# Working Through a Binder Interface on a LysR-Family Regulator

The surface this binder covers is mixed: greasy patches, several arginines, and strands and loops whose backbone can hydrogen-bond. It belongs to a DNA-binding transcriptional regulator of the LysR family, from Gammaproteobacteria; the sequence may be only one of its domains.

Target sequence: MNLSPKITLEQWASLVAVVNEGSYAKAADLLNKSQSTVSYAISRIEEHLGGQVLKLHGRKAELTDLGKVMVRKAKKLLEEVDGIEQLAQCVSRGWEAEVSIAVDVIYPINEVLDVIELFTEQGETATRVRFLETSLSGTDEALLDGLADLVIAPRVPPGFIGEQFDSIEFLAVAHKDHPLHSIDRPITIHDLESYRQVVLRDTGTKRTQDAGWLGSEQRITVSHFSTSVNVVKRGLAFGWLPTGYTQAELQSGELKPLNLEQGAKRSINLFLINARGERAGPAVRLLMELFLKQSKQKALAKKGARTE

Starting binder, 68 residues: MSKKYRFEFRGKTFEVTPEDDNVFASRGEDMINLSVDVEDHIVDLFIDLETGQVFGFHQNAMILAEEV

A model of the two together, with the target as the first chain:
Amino acid sequence: MNLSPKITLEQWASLVAVVNEGSYAKAADLLNKSQSTVSYAISRIEEHLGGQVLKLHGRKAELTDLGKVMVRKAKKLLEEVDGIEQLAQCVSRGWEAEVSIAVDVIYPINEVLDVIELFTEQGETATRVRFLETSLSGTDEALLDGLADLVIAPRVPPGFIGEQFDSIEFLAVAHKDHPLHSIDRPITIHDLESYRQVVLRDTGTKRTQDAGWLGSEQRITVSHFSTSVNVVKRGLAFGWLPTGYTQAELQSGELKPLNLEQGAKRSINLFLINARGERAGPAVRLLMELFLKQSKQKALAKKGARTE
Amino acid sequence: MSKKYRFEFRGKTFEVTPEDDNVFASRGEDMINLSVDVEDHIVDLFIDLETGQVFGFHQNAMILAEEV
């Protein structure tokens, strides 16, 4: 590691400012320096690099090929320095530098984004937020492998504590013209074997996929329920879909529930899991509070809703 | 005293209770869900509290299940 770089951060900042502002005068003003100081910094860069980064083309400076590469790299370097300083302030106030949220795809992403919007208004602005969208065994892996600080999941593995905070209803549906609707009796699981089903991909990495599936050999495998809805809307397959994704299509009659003998409807409980436990910082605690509050408000709205 | 539930998966028959070590049980307003770890897969069982129906799912595809 070279601890004595030949080009200083200040010199790199002078170059980036000239390029971003379009003139030496504006860059000097931005940096609170003289134009000669800015010009000297760029000359020092060119001396150490052994080539020009700016060249005069009549009345203005243009980036050379070397300059284009160096400015891109310098911008990234200065962004890293700024990130370190913001992180130091965040940590000094006791907030996490980053929080990662793993979200099982059964939970609507817009519910998550509503919470994130509130978090950015109420929390430490330097805390970075990362999402992992997971399904099936991949959701367990995110928790067990420490890939996330907070997990929204349909189950809680041993060694963790989760709060049951929501539930998602699924309904078996197909396009209104699907042949399954022509069966004049409750549809059995055997009847379903003759038709294509849309199914959800497991995002886990530690098992073989789909081995031992007992249903239809005809399937379309997707990674997200939003794609499942589109598959079913095109009449390509039937499937169990979250009712929150299909409300408009069910109301219009474009999609119709399947008259299954059993299992047409199910409810999946969702848990909010603090992967850090007592070591969780303010960002995780605020996010948990916001998710729980939103879920309680959603539950009250459902109880108050009336349909004719 | 706990109720037992039976399902077939990959050509084998399994029986579980909500208290088994390989089962995560939860109760919602309308259903009980038993999430079962079996042969490195997750099989979800549902018990409808209104109708008493018992059924299962693996990777969002239905499988048959019953109360024993």
């Amino acid at each position: 590691m070279n601890l004595s770089p030949k080009i200083t951060l200040e010199q790199w900042a002078s170059l980036v400012a000239v390029v971003n502002e379009g003139s030496y005068a504006k860059a000097a003003d931005l940096l609170n320096k003289s134009q000669s100081t800015v010009s000297y910094a760029i000359s020092r860069i060119e001396e150490h690099l052994g080539g020009q980064v700016l060249k005069l083309h009549g009345r203005k400076a243009e980036l050379t090929d070397l300059g284009k590469v160096m400015v891109r790299k310098a911008k990234k370097l200065l962004e890293e320095v700024d990130g370190i300083e913001q992180l130091a302030q965040c940590v000094s106030r006791g907030w996490e530098a980053e929080v990662s949220i793993a979200v099982d795809v059964i939970y609507p992403i817009n519910e998550v984004l509503d919470v994130i919007e509130l978090f950015t208004e109420q929390g430490e602005t330097a805390t970075r937020v990362r999402f992992l969208e997971t399904s099936l065994s991949g959701t367990d892996e995110a928790l067990l492998d420490g890939l996330a600080d907070l997990v929204i999941a349909p189950r809680v593995p041993p060694g963790f504590i989760g709060e049951q905070f929501d539930s998602i209803e699924f309904l078996a549906v197909a396009h209104k013209d699907h042949p399954l609707h022509s069966i004049d009796r409750p549809i059995t699981i055997h009847d379903l074997e003759s038709y294509r089903q849309v199914v959800l991909r497991d995002t886990g990495t530690k098992r073989t996929q789909d081995a031992g599936w007992l249903g239809s050999e005809q399937r379309i495998t997707v990674s997200h329920f939003s794609t499942s809805v589109n598959v079913v809307k095109r009449g390509l397959a039937f499937g169990w879909l979250p009712t929150g994704y299909t409300q408009a299509e069910l109301q219009s009659g474009e999609l119709k529930p399947l008259n299954l003998e059993q299992g047409a409807k199910r409810s999946i409980n969702l848990f909010l899991i603090n992967a850090r436990g007592e070591r969780a910082g303010p960002a995780v605690r605020l996010l948990m509070e916001l998710f729980l509050k939103q879920s309680k408000q959603k539950a009250l709205a459902k109880k108050g809703a009336r349909t004719e | 005293m706990s109720k037992k539930y039976r399902f077939e998966f990959r050509g084998k028959t399994f029986e579980v209770t909500p208290e088994d070590d390989n089962v995560f049980a939860s109760r919602g307003e309308d259903m009980i869900n038993l999430s079962v770890d079996v042969e490195d897969h997750i099989v979800d069982l549902f018990i409808d509290l209104e109708t008493g129906q018992v059924f299962g799912f693996h990777q969002n595809a239905m499988i048959l299940a019953e109360e024993v």

The binder's Phe24 and Asp37 meet the target's Arg155, Phe46 and Phe57 meet its Arg266, and Met62 reaches Ile189 and Trp240. Asn60 makes several hydrogen bonds near Trp240. The structures and the outcomes here are all computed, not measured, so every statement about binding is a prediction.

Each mutant is compared with the parent sequence, meaning the best design so far.

## Around Arg155 and Arg266

Problem: Asp37 (strand 4), Phe46 (strand 5) and Val54 (strand 6) change together. Are Asp37 to Ile, Phe46 to Trp and Val54 to Gln harmful or helpful?

Solution: Harmful, by a large predicted margin, so the parent sequence stays. In the parent, Asp37 forms a salt bridge with the target's Arg155, Phe46 covers Arg266 and Ile268, and Val54 only grazes Gln262. The mutant has no reliable modelled placement, so its new contacts cannot be read. Losing the negative charge opposite Arg155 may contribute, but the three mutations cannot be separated.

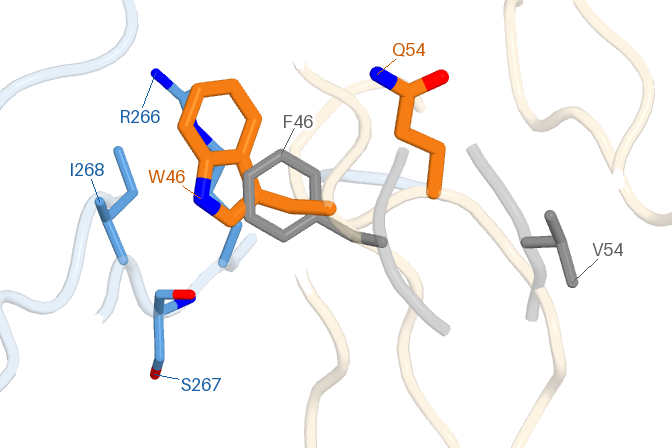
Phe46 to Trp and Val54 to Gln, laid onto the earlier design's pose, with old side chains gray, new ones orange, and the target's Arg266, Ser267 and Ile268 blue. Here and below, any dashes link polar atoms that lie close in one sampled model; a bond that most other predictions lack is treated as absent in the text.

Problem: Tell me whether the mutant with Ile42 to Lys (strand 5) and Asn60 to Met (loop) gains or loses affinity for the target.

Solution: It loses much of its predicted affinity, and the parent sequence is kept. Ile42 sits against the target's Ser137 and Arg155. Asn60's side chain hydrogen-bonds to Arg266 and to the backbone of Trp240. No trustworthy pose shows what replaces these contacts. Lys brings positive charge near Arg155, and Met cannot replace Asn's side-chain hydrogen bonds; either could plausibly hurt.

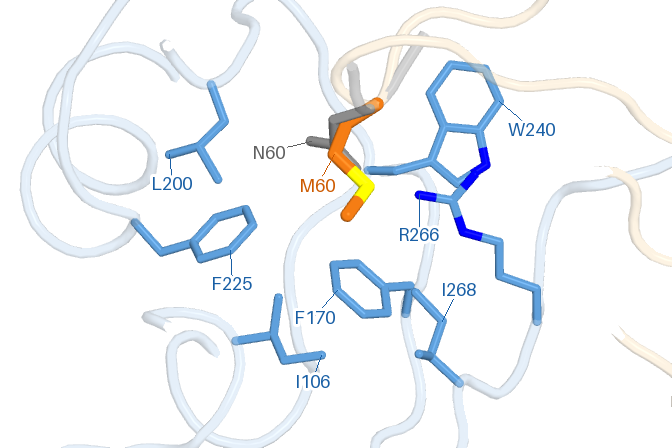
Asn60 to Met, with the target's Phe225, Trp240 and Arg266 among the residues drawn.

Problem: Does Phe24 to Ser, on strand 3, make this binder stickier to the target?

Solution: No, it is predicted to be about equally sticky, and the parent sequence does not change. Phe24 lies against the target's Arg155, Val156 and Phe271, while Ser24 keeps only a faint contact with Val156. Elsewhere, the binder's Met31 gains contact with Ser267, and Asn60 gains a hydrogen bond to the backbone of Leu200. These gains may offset the lost aromatic surface.

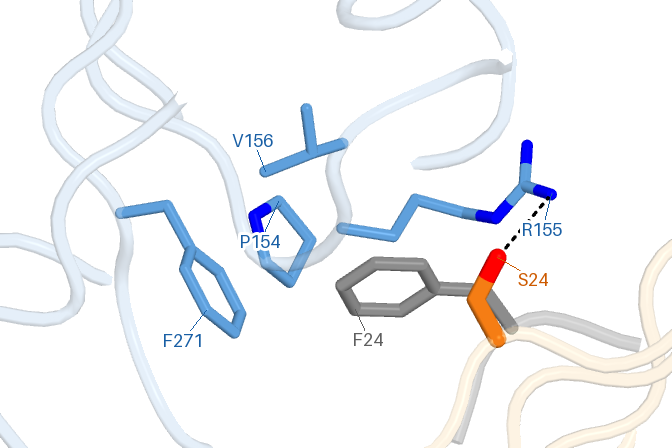
Phe24 to Ser, beside the target's Pro154, Arg155, Val156 and Phe271.

Problem: Will the target be bound less tightly after Phe9 to Leu (strand 1), Asp40 to Leu (loop) and Gln53 to Tyr (strand 6)?

Solution: No, about equally tightly in the prediction, so the parent sequence remains. Position 9 goes from a marginal contact to no steady one. Leu40 lies against the target's Arg207 and bonds to it through its own backbone, where Asp40 made only slight contact. Tyr53 loses Gln53's hydrogen bond to the backbone of Glu261. The binder's Gln59 gains hydrogen bonds to Leu200, which perhaps balances that loss.

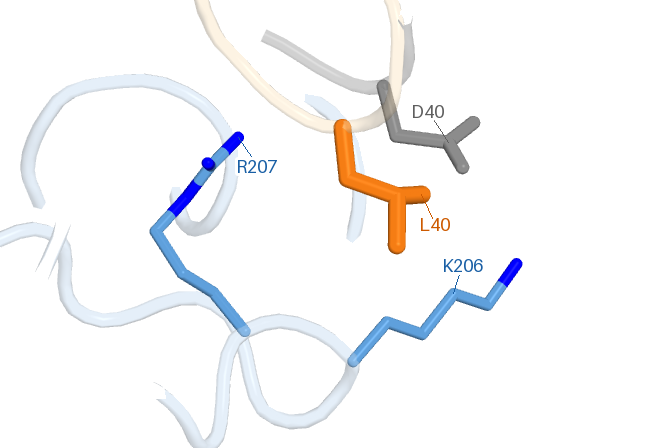
Asp40 to Leu, near the target's Lys206 and Arg207.

## Around Ser267 and Trp240

Problem: Is it true that Met31 to Gln (strand 4) and Met62 to Leu (strand 7) would leave binding to the target unaffected?

Solution: No, predicted binding rises, and this mutant becomes the parent sequence. Met31 rests on the target's Arg266; Gln31 instead hydrogen-bonds to the backbone of Ser267. Leu62 keeps Met62's contacts with Ile189 and Trp240 but gives up Gly263. The binder's Asp40 also gains hydrogen bonds to Thr208, while Ser35 loses one to Arg155. A polar side chain probably suits the exposed backbone at Ser267, though the pair shares the credit.

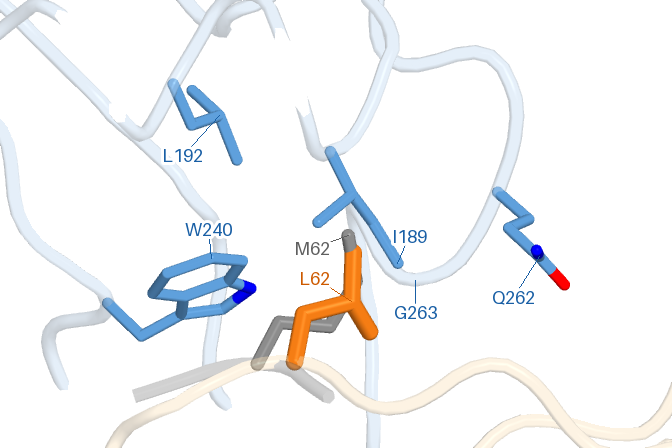
Met62 to Leu, with the target's Ile189, Trp240 and Gly263 among the residues drawn.

Problem: Are Phe57 to Arg (strand 6) and Ala61 to Pro (strand 7) harmful or helpful?

Solution: Harmful, with a large predicted drop; the parent sequence holds. Phe57 covers the target's Trp240 and Arg266, and Ala61 nestles against Trp213 and Leu214. The mutant's pose is too uncertain to read. Arg57 would put positive charge where Arg266 already supplies it, a likely problem, though Pro61 may matter too.

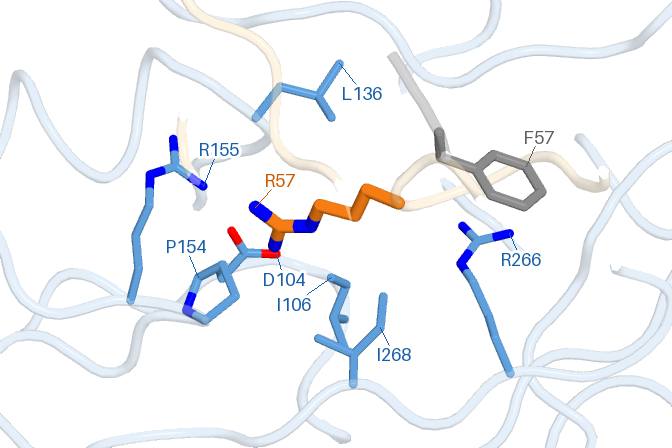
Phe57 to Arg, laid onto the earlier design's pose, with the target's Arg155, Arg266 and Ile268 among the residues drawn.

Problem: Tell me whether the mutant with Arg27 to Pro (strand 3), Gln31 to Asn (strand 4) and Gln53 to Ser (strand 6) gains or loses affinity for the target.

Solution: It loses predicted affinity, and the parent sequence is retained. Pro27 keeps the backbone hydrogen bond to the target's Gln164. Asn31 only brushes Ser267, losing Gln31's hydrogen bond, and Ser53 drops Gln53's contact with Gln262. New contacts between the binder's Phe9 and His58 and the target's Trp213 do not rescue the mutant. The smaller, shorter Ser53 may simply reach too little, but the trial does not isolate it.

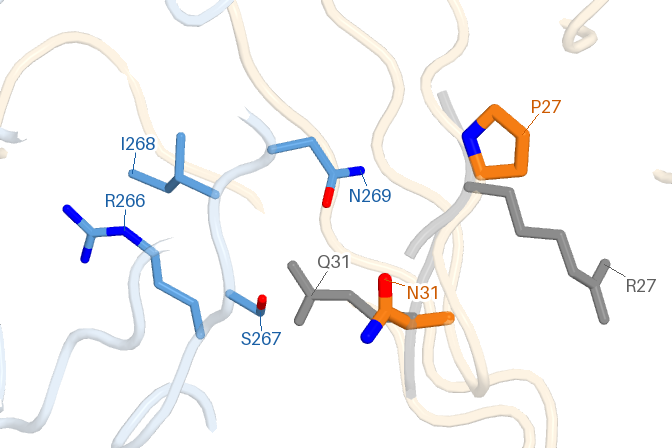
Gln31 to Asn and Arg27 to Pro, beside the target's Arg266, Ser267, Ile268 and Asn269.

Problem: Does Gln31 to Asn, made alone, make this binder stickier to the target?

Solution: Yes, stickier by prediction, and the mutant is the new parent sequence. Asn31 keeps the hydrogen bond to the backbone of the target's Ser267 and adds one to Asn269. The binder's Gln53 also gains a bond to the backbone of Gly263, while Glu29 loses a salt bridge with Arg306. The shorter amide seems to fit this polar spot well, so the previous mutant's loss probably stems from its other mutations or from the combination.

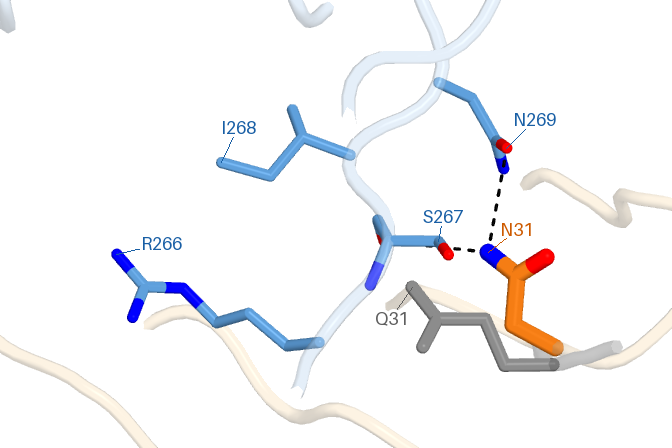
Gln31 to Asn, beside the target's Arg266, Ser267, Ile268 and Asn269.

## Around Asp210, Gly263 and Ile189

Problem: Will the target be bound less tightly after Arg10 to Met (loop), Arg27 to Gln (strand 3) and Val54 to Ser (strand 6)?

Solution: Yes, less tightly in the prediction; the parent sequence stands. Arg10 forms a salt bridge with the target's Asp210, whereas Met10 just skims Trp213. Gln27 preserves the backbone bond to Gln164, and position 54 stays marginal. The binder's Gln53 also loses its contacts with Gln262 and Gly263. Losing the charge pair at Asp210 is a reasonable suspect, not a proven one.

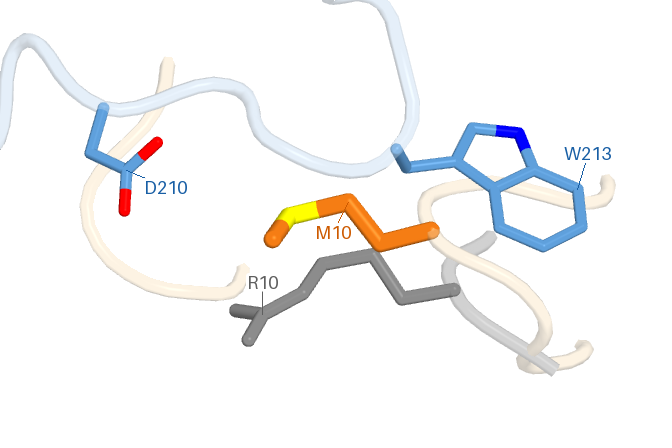
Arg10 to Met, near the target's Asp210 and Trp213.

Problem: Is it true that Phe55 to Leu (strand 6) and Leu64 to Tyr (loop) would leave binding to the target unaffected?

Solution: No, predicted binding drops, and the parent sequence is unchanged. Leu55 still meets the target's Gly263 but loses Phe55's contact with Arg266. Tyr64 has only a light touch on Ile189, which Leu64 covers properly. The binder's Asp40 also loses its salt bridge with Arg207. Tyr's polar hydroxyl may suit greasy Ile189 poorly, but either mutation could be responsible.

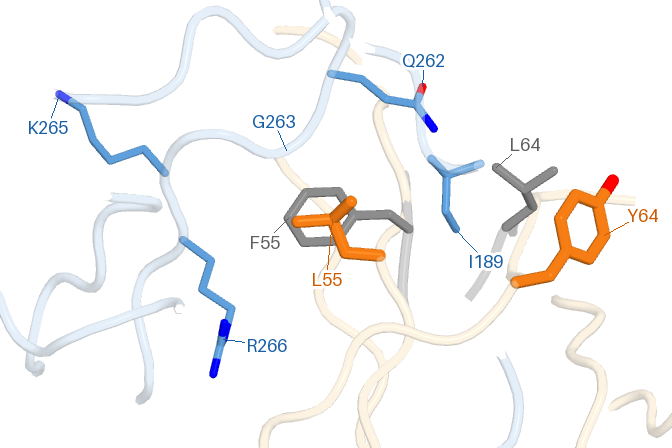
Phe55 to Leu and Leu64 to Tyr, with the target's Ile189, Gly263 and Arg266 among the residues drawn.

Problem: Are Asp40 to Leu (loop), Ile42 to Gln (strand 5) and Val54 to Ala (strand 6) harmful or helpful?

Solution: Harmful, the model suggests, so the parent sequence carries on. Asp40 has a salt bridge with the target's Arg207 and hydrogen bonds to Thr208; Leu40 keeps only a backbone bond to Arg207. Gln42 gains a hydrogen bond to Arg155 but loses contact with Arg207. Position 54 remains marginal. Leu cannot replace Asp's charge, a probable cost here, although an earlier mutant carrying Leu40 held level against a parent in which Asp40 did little.

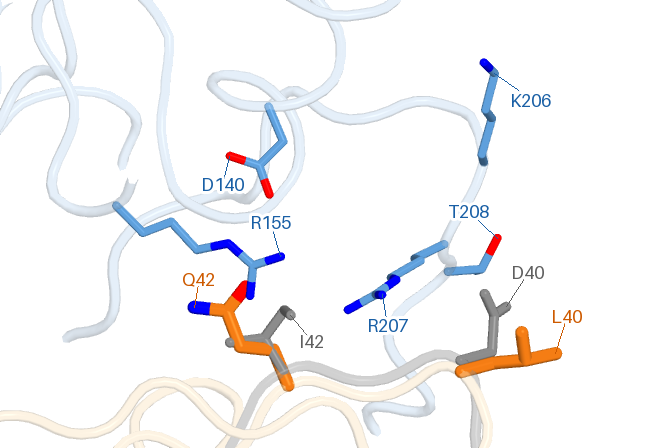
Asp40 to Leu and Ile42 to Gln, with the target's Arg155, Arg207 and Thr208 among the residues drawn.

Problem: Tell me whether the mutant with Ser26 to Thr (strand 3), Gln53 to Asn (strand 6) and Leu64 to Lys (loop) gains or loses affinity for the target.

Solution: It loses predicted affinity, and the parent sequence persists. Thr26 keeps Ser26's contacts with the target's Asn269 and Phe271, and Lys64 still lies on Ile189. Asn53 loses Gln53's hydrogen bonds to the backbone of Glu261 and Gly263. The binder's Asn31 and Asn33 each lose a hydrogen bond as well. Fewer polar contacts may explain the drop, but no single mutation can be blamed.

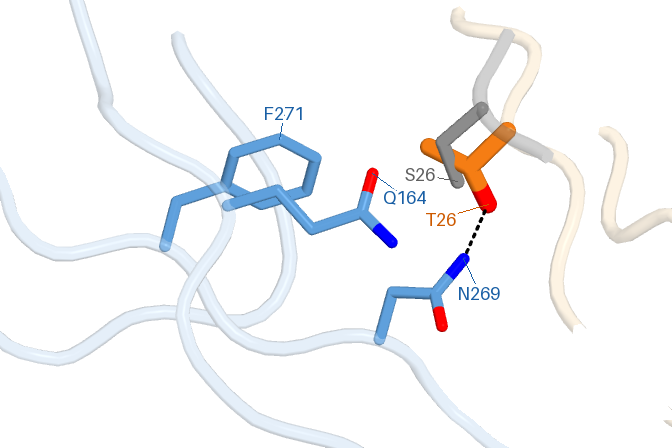
Ser26 to Thr, beside the target's Gln164, Asn269 and Phe271.

## Around Val156, Ser267 and Pro154

Problem: Does Phe24 to Arg, on strand 3, make this binder stickier to the target?

Solution: No, less sticky by prediction, and the parent sequence survives. Arg24 gains a hydrogen bond to the backbone of the target's Val156 but gives up Phe24's cover over Arg155 and Phe271. The binder's Asp37 also loses a salt bridge with Arg207. A positive side chain near Arg155 is probably unwelcome; uncharged Ser24, tried earlier, costs little.

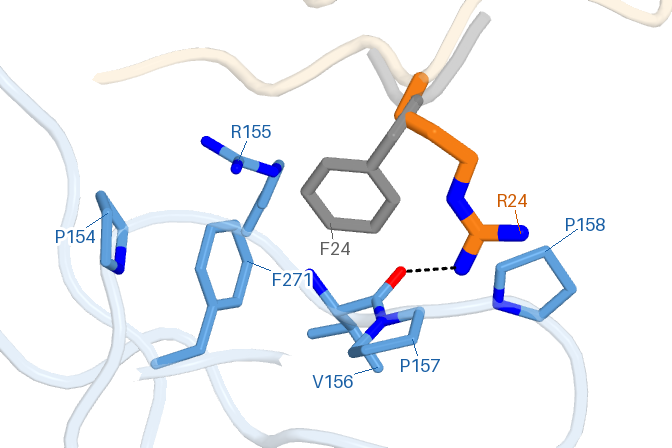
Phe24 to Arg, with the target's Arg155, Val156 and Phe271 among the residues drawn.

Problem: Will the target be bound less tightly after Phe24 to Tyr (strand 3) and Gln53 to Tyr (strand 6)?

Solution: Yes, far less tightly in the prediction; the parent sequence stays in place. Tyr24 keeps all of Phe24's contacts with the target's Arg155, Val156 and Phe271. Tyr53 still meets Gln262 but loses the hydrogen bonds to the backbone of Glu261 and Gly263. The binder's Asn31 loses its bonds to Ser267 and Asn269. Those polar losses may contribute, yet the contacts do not fully explain so large a fall.

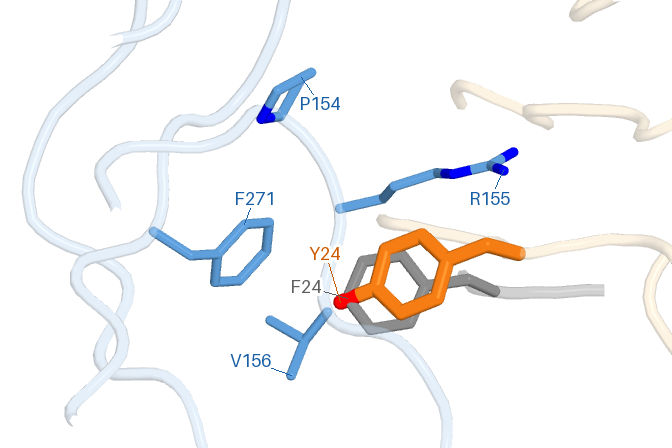
Phe24 to Tyr, beside the target's Pro154, Arg155, Val156 and Phe271.

Problem: Is it true that Phe46 to Asp, on strand 5, would leave binding to the target unaffected?

Solution: No, predicted binding drops, and the parent sequence is kept. Asp46 hydrogen-bonds to the backbone of the target's Ser267 but loses Phe46's contacts with Arg266 and Ile268. Asn33 gains bonds to Asn269, while the binder's Arg10 and Asp40 lose salt bridges with Asp210 and Arg207. Small, charged Asp probably cannot replace the greasy cover over Ile268.

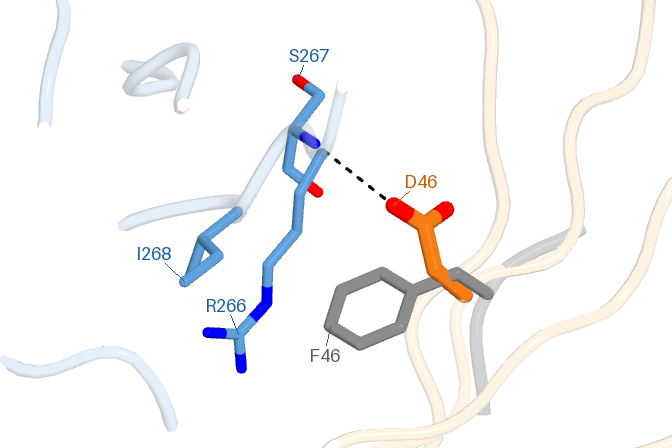
Phe46 to Asp, beside the target's Arg266, Ser267 and Ile268.

Problem: Are Ser35 to Trp (strand 4), Gln53 to Asn (strand 6) and Phe55 to Leu (strand 6) harmful or helpful?

Solution: Helpful, according to the prediction, and this mutant becomes the parent sequence. Ser35 touches only the target's Arg155; Trp35 spreads over Pro154, Arg155 and Ile268. Asn53 trades Gln53's bonds for one to the backbone of Gln262, and Leu55 moves from Gly263 and Arg266 to Gln262. The binder's Asp37 regains a salt bridge with Arg155, though Asp40 loses one with Arg207. Trp's large aromatic surface is a likely contributor, but the three mutations are not separated.

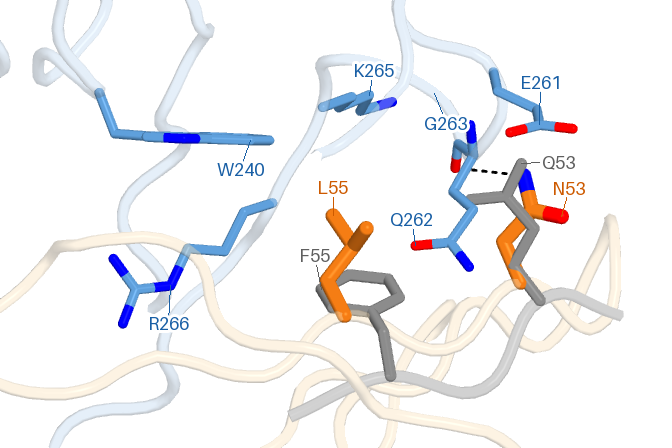
Phe55 to Leu and Gln53 to Asn, with the target's Glu261, Gln262, Gly263 and Arg266 among the residues drawn.

## What this target wants from a binder

The last mutant is the best overall, with a predicted standing far above the starting design. It carries Met31 to Asn, Ser35 to Trp, Gln53 to Asn, Phe55 to Leu and Met62 to Leu.

Final binder: MSKKYRFEFRGKTFEVTPEDDNVFASRGEDNINLWVDVEDHIVDLFIDLETGNVLGFHQNALILAEEV

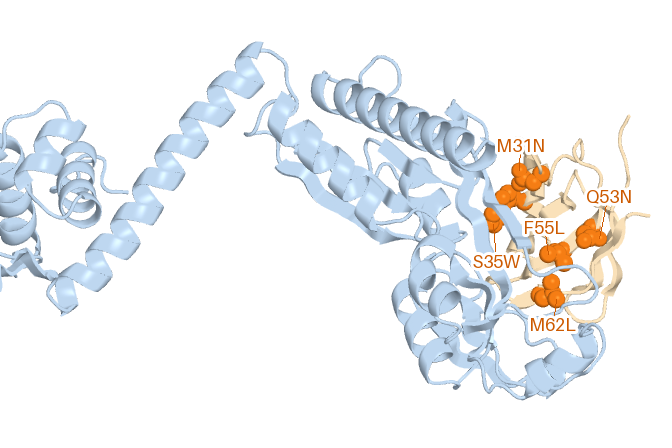
The whole final complex, with the target pale blue, the binder pale orange, and the side chains that differ from the start shown as orange spheres.

The clearest lesson is at position 31, where the predictions favor a short amide facing the target's Ser267 and Asn269. Position 46 favors greasy Phe over Asp against Arg266 and Ile268. At position 24, Phe or even Ser is preferred to Arg near Arg155; Tyr is unresolved.

Other lessons are more tentative, because mutations came together. Trp35 looks promising over Pro154, Arg155 and Ile268, and Leu62 suits Ile189 and Trp240. Asn53 and Leu55 appear in the best design, but each also sits in a weaker mutant, so their value seems to depend on context. Keeping Asn60 near Trp240, Phe57 over Trp240 and Arg266, and Leu64 on Ile189 looks prudent. So does keeping acids at positions 37 and 40 near the target's arginines, and Arg10 near Asp210.

The predictions advise against adding positive charge beside Arg155 or, more tentatively, Arg266, and against giving up greasy cover for a lone hydrogen bond.